User: The target is an HTH LytTR-type domain-containing protein from Idiomarinaceae, possibly just one domain of it: MTTPINYIPVKSIGRIRFIAVDDIVWIKGAANYVEIHLPDGMVLHRETLSSLEERLDPELFVRVHRSAIVNIEHLHEITSELGRYSLVELKNGQEIRIGNAYRRDLFQSLGLDAVS

The starting design is a 94-residue minibinder: DEEAEAEEEAADDRAFGSPLLLSRKNLAGRMEGLEVMKQDYRESGSAEDLRDIRKFARRQKRQLRRYKSKISAASRRAARRLIAASEQFLAEQQ

Where do they meet?

Reply: The binder's first helix and following loop lie against target Trp26, Lys28, His65 to Ala68 and Asn92 to Arg97. Its second and third helices cover target strands and loops around Lys11, Tyr33, Met42 and Arg46. All structures and binding effects here are computed, not measured, and may be mistaken.

User: What do the binder swaps D13F and L20Y do?

Reply: They bring a large predicted loss. In helix 1, Phe13 gives up a faint contact with target Lys28. In the loop, Tyr20 still rests on target Asn92 and Gly93, adding a hydrogen bond to Asn92's backbone. These contacts don't explain the drop.

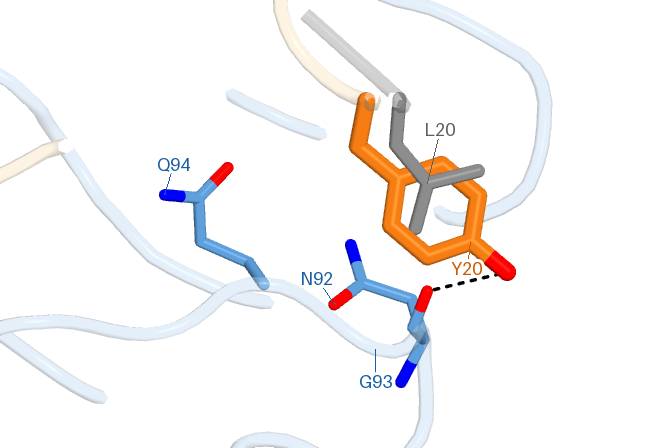
L20Y near target Asn92, Gly93 and Gln94, with the old side chain gray, the new one orange and target residues blue. These views use one predicted model apiece and draw its polar contacts as dashes; only those that persist from model to model count as bonds in the text.

User: And E8Q with L20N?

Reply: This candidate ranks about the same. Gln8, in helix 1, sits closer against target Arg66, while Asn20 trades leucine's packing for a hydrogen bond to target Asn92's backbone.

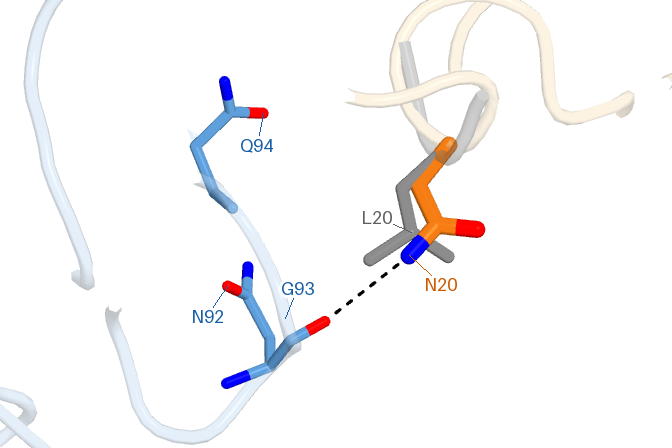
L20N with target Asn92, Gly93 and Gln94.

User: What about G17A and L21N in the loop?

Reply: Predicted binding holds steady. Ala17 loses glycine's backbone hydrogen bond to target Glu95, and Asn21 only grazes target Trp26, where leucine packs. Neither contact looks essential.

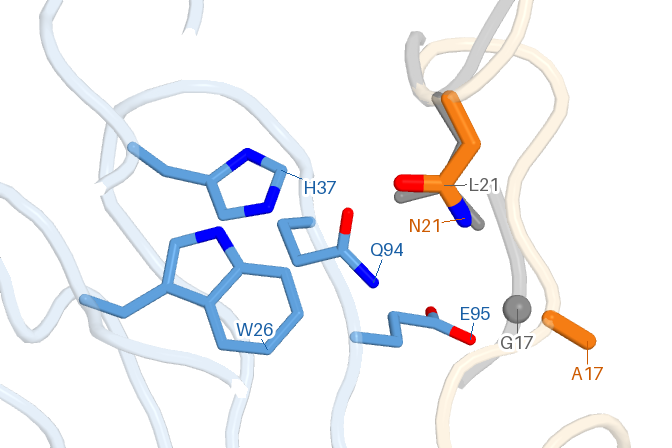
L21N and G17A with target Trp26, His37, Gln94 and Glu95.

User: K25V with E48L?

Reply: The ranking hardly moves. Position 25, in helix 2, shifts from target Asp40 to Gly41, and binder Asn26 loses its hydrogen bond to target Met42. In helix 3, Leu48 cannot keep glutamate's hydrogen bond to target Asn32.

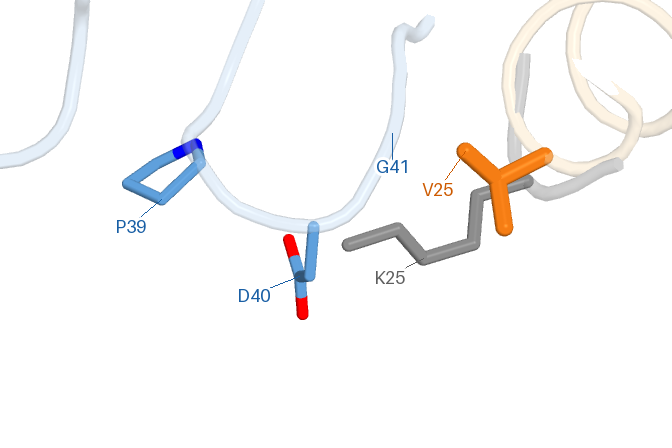
K25V with target Pro39, Asp40 and Gly41.

User: How does K25R with E35Q fare?

Reply: It ties in silico. Both helix 2 swaps preserve their packing, Arg25 against target Asp40 and Gln35 against target Ile13.

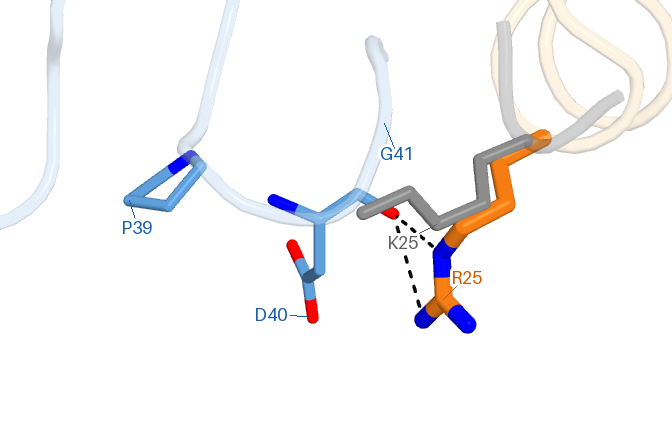
K25R with target Pro39, Asp40 and Gly41.

User: What happens with D12L and D52E?

Reply: The pair is predicted to weaken binding. In helix 1, Leu12 forfeits aspartate's salt bridge to target Arg66 and hydrogen bond to Ser67. In helix 3, the longer Glu52 touches target Asn32 and Tyr33 but no longer hydrogen-bonds to Asn32. Either loss could matter.

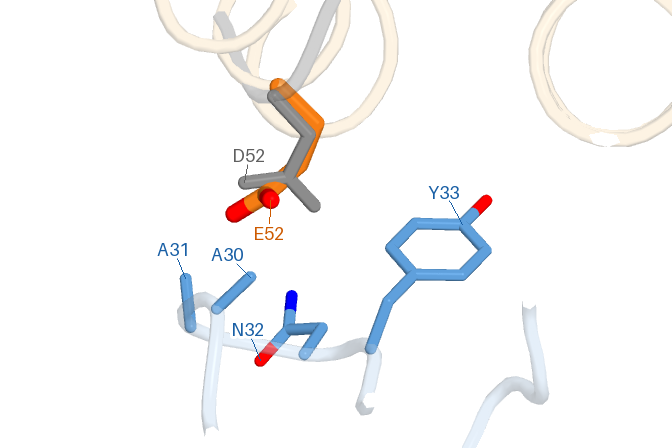
D52E with target Ala30, Ala31, Asn32 and Tyr33.

User: E43Q and K55H?

Reply: No real change is predicted. Glu43, in helix 2, and Lys55, in helix 3, only brush target Lys11 and Ala31 respectively, and their replacements make no lasting contact.

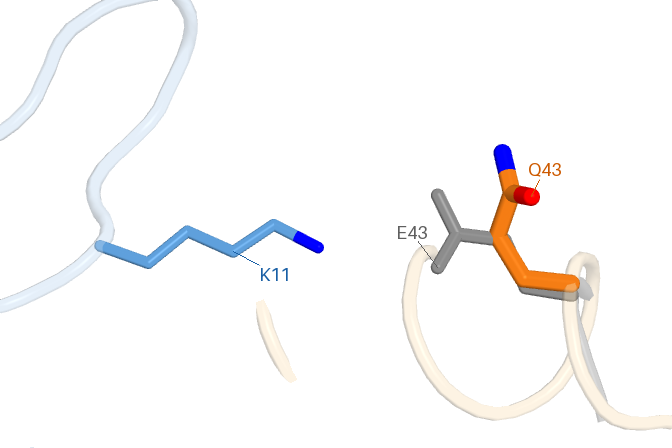
E43Q with target Lys11.

User: What about E8K with D40S?

Reply: It ranks level with the current lead. Binder Asp40, in helix 2, forms salt bridges with target Lys11 and Arg46 and a hydrogen bond with Tyr33; serine retains just a hydrogen bond to Arg46. Lys8 makes a backbone hydrogen bond with target Arg66, possibly compensating.

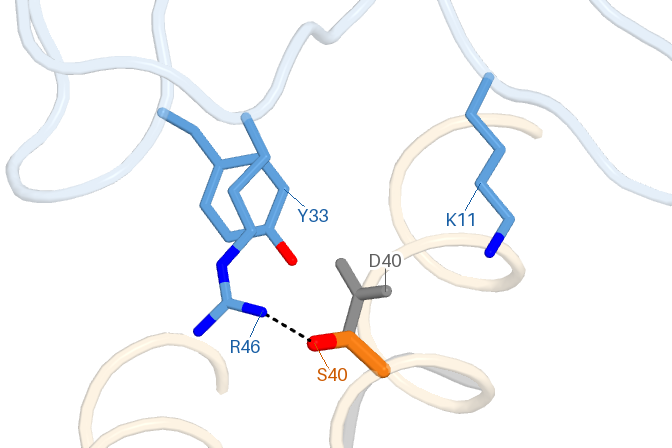
D40S with target Lys11, Tyr33 and Arg46.

User: And D40Q with D52T?

Reply: This candidate underperforms in silico. Gln40 hydrogen-bonds to target Arg46 without the salt bridges, while Thr52 keeps aspartate's contacts. Binder Arg30 also loses its salt bridge to target Glu35. Since serine is tolerated at 40, the missing charge alone seems an insufficient explanation.

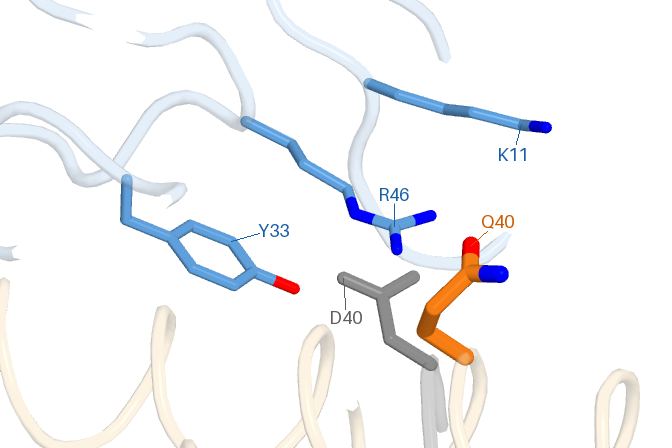
D40Q with target Lys11, Tyr33 and Arg46.

User: K25L with D40F?

Reply: Predicted binding is essentially unchanged. Leu25 still touches target Asp40. Phe40 lies against target Lys11, Tyr33 and Arg46, so ring packing may substitute for aspartate's polar bonds.

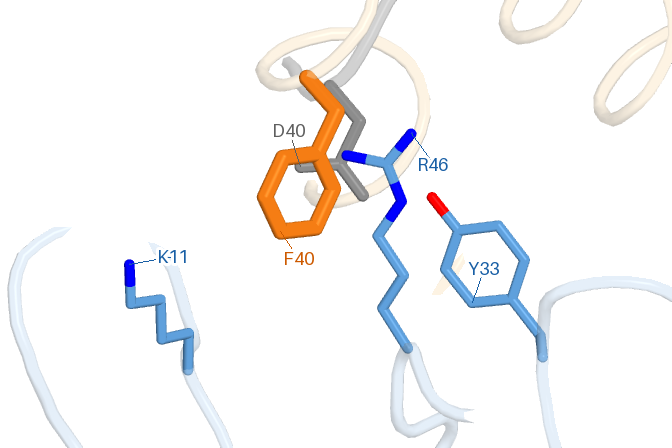
D40F with target Lys11, Tyr33 and Arg46.

User: How about V36N and D49Y?

Reply: They leave the ranking about where it is. Asn36, in helix 2, stays on target Ser12 and adds a hydrogen bond to Ile13's backbone. Tyr49, in helix 3, packs on target Arg46, which loses its salt bridges to binder positions 40 and 49 but gains one to Glu48.

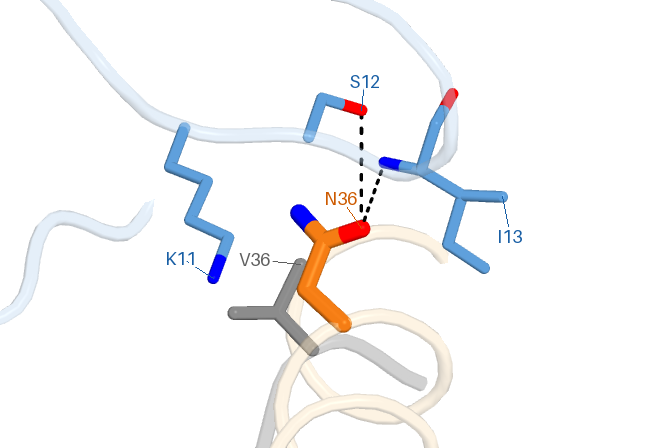
V36N with target Lys11, Ser12 and Ile13.

User: What do R30Y and R81E do?

Reply: They yield a predicted gain, and this becomes the current lead. In helix 2, Tyr30 replaces arginine's salt bridge to target Glu35 with a hydrogen bond, and packs on both Glu35 and Met42. Position 81, in helix 4, has no steady target contact either way. The ring is the likelier cause, though the swaps aren't separated.

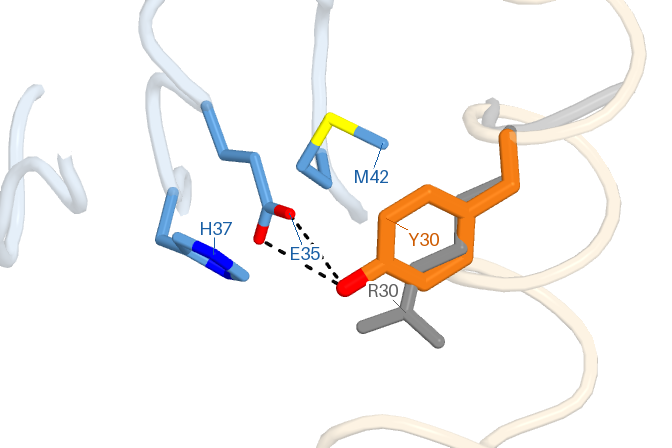
R30Y with target Glu35, His37 and Met42.

User: F16S with S18Y?

Reply: It is predicted to bind worse. Phe16, in helix 1, packs against target Trp26, Lys28, Ser67, Ala68 and Ile96. Serine keeps only the Trp26 packing, with hydrogen bonds to Lys28 and, through the backbone, Gln94. Tyr18, in the loop, loses serine's faint contacts. Lost hydrophobic packing may be the cost.

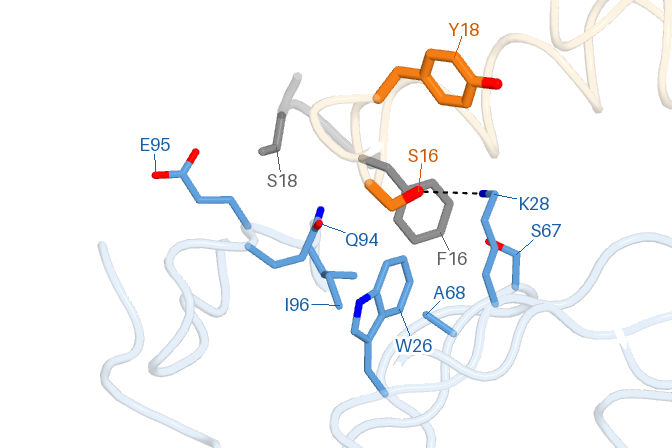
F16S and S18Y with target Trp26, Lys28, Ser67, Ala68 and Gln94 to Ile96.

User: L20V and Q39N?

Reply: The candidate ranks alongside the current lead. Val20 loses leucine's packing on target Gly93, and Asn39, in helix 2, skims target Ile13 as glutamine does. Both positions seem to tolerate shortening.

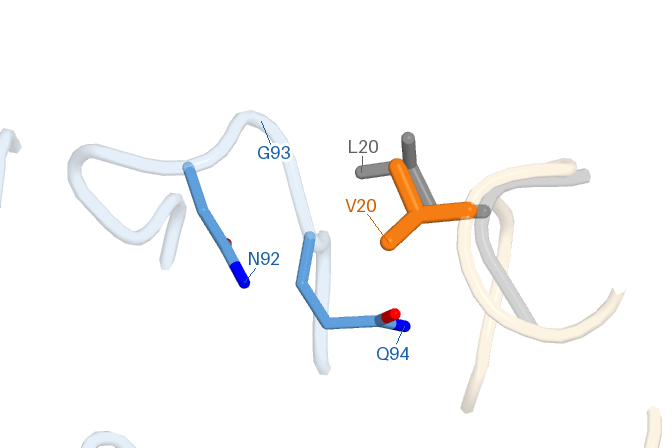
L20V with target Asn92, Gly93 and Gln94.

User: What about F16V with N26V?

Reply: It outperforms in silico and becomes the current lead. Val16 packs on target Trp26, Lys28 and His65 and makes a backbone hydrogen bond with Gln94, which binder Ser18 now also hydrogen-bonds. In helix 2, Val26 exchanges a hydrogen bond to target Met42's backbone for packing on Gly41 and Met42. Compact nonpolar side chains may suit both spots, but neither swap is tested alone.

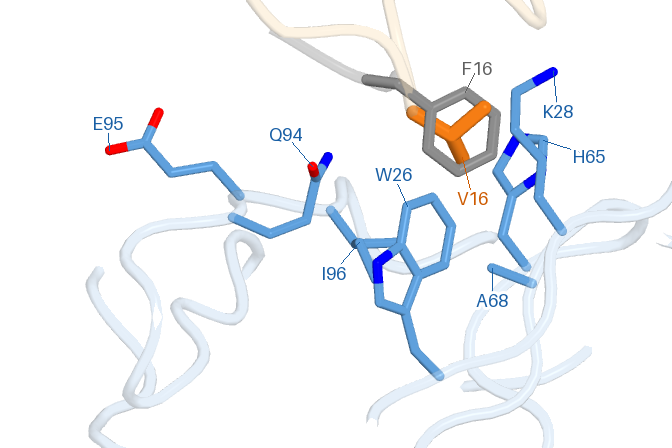
F16V with target Trp26, Lys28, His65, Ala68 and Gln94 to Ile96.

User: V16D and K55M?

Reply: This candidate ranks worse. Asp16 gains a salt bridge to target Lys28 but loses the His65 packing and Gln94 bond, and binder Ser18 also releases Gln94. Met55 gives up only a glancing touch on target Ala31. As with serine, the result suggests that position 16 prefers a nonpolar side chain.

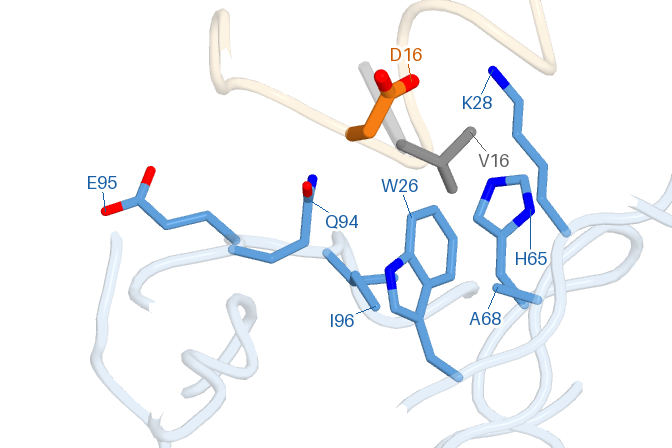
V16D with target Trp26, Lys28, His65, Ala68 and Gln94 to Ile96.

User: D40E with K55R?

Reply: The prediction is neutral. Glu40 keeps the salt bridges to target Lys11 and Arg46 but drops the Tyr33 hydrogen bond, while Arg55 settles against target Ala31.

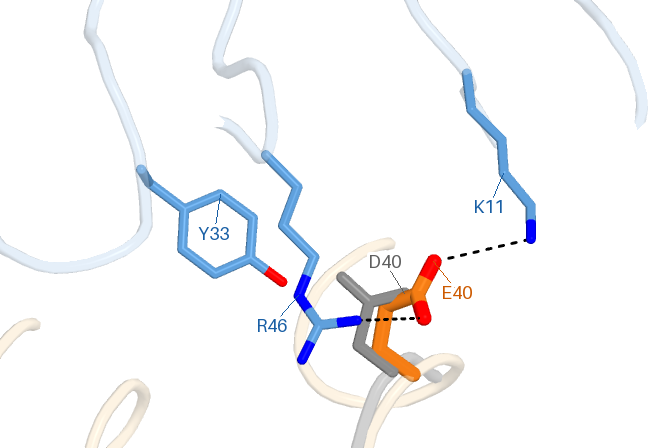
D40E with target Lys11, Tyr33 and Arg46.

User: And E32A with R59M?

Reply: It performs much the same in silico. Ala32, in helix 2, loses a salt bridge to target Arg15 and a hydrogen bond to Ser12. Met59, in helix 3, removes a positive charge near target Lys28, along with packing on Ala30. Relieved repulsion might offset the losses.

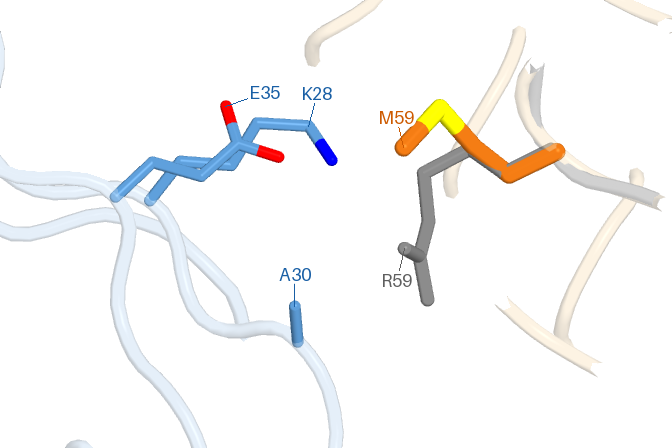
R59M with target Lys28, Ala30 and Glu35.

User: What about A15G and G29R?

Reply: They are predicted to bind far worse. In helix 1, Gly15 keeps the backbone hydrogen bond to target Arg97 but loses alanine's packing on His65. In helix 2, Arg29 packs on target Met42 and hydrogen-bonds to its backbone, where glycine hardly touches. The binder shifts, breaking hydrogen bonds to target Ser67 and Gln94. Arginine's bulk or glycine's flexibility could be responsible.

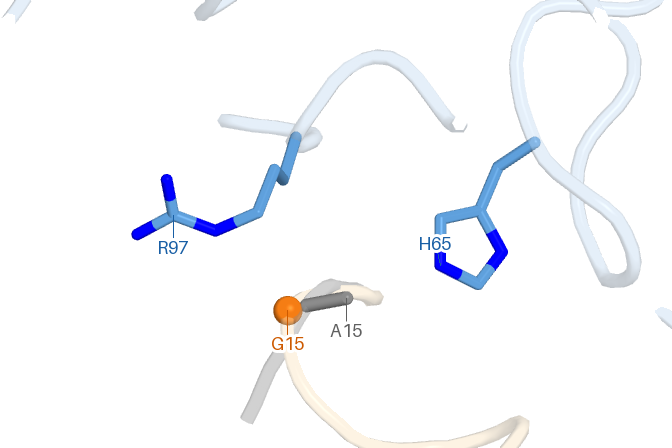
A15G with target His65 and Arg97.

User: Which design is best overall?

Reply: The one carrying R30Y, R81E, F16V and N26V, which ranks far better than the start and has a confidently predicted interface: DEEAEAEEEAADDRAVGSPLLLSRKVLAGYMEGLEVMKQDYRESGSAEDLRDIRKFARRQKRQLRRYKSKISAASRRAARELIAASEQFLAEQQ

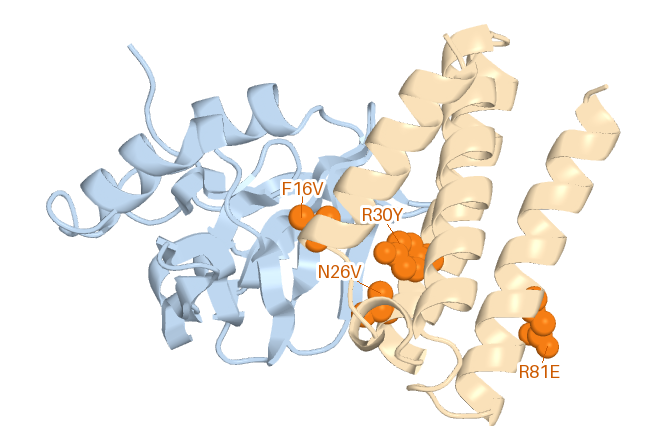
The final complex, with the target pale blue, the binder pale orange and side chains differing from the start as orange spheres.

User: What does this target want from a binder?

Reply: The predictions favor a compact nonpolar residue at binder position 16, against target Trp26, Lys28 and His65, with valine at 26 and tyrosine at 30 around target Met42. They also favor keeping Asp12 beside target Arg66 and Ser67, Asp52 beside target Asn32, and the small Ala15 and Gly29. Binder positions 25 and 55 are permissive, and 40 accepts serine, phenylalanine or glutamate.

Since every swap comes paired, the cautions are tentative: avoid serine or aspartate at 16, glycine at 15 with arginine at 29, aromatics at both 13 and 20, and glutamine at 40 with threonine at 52.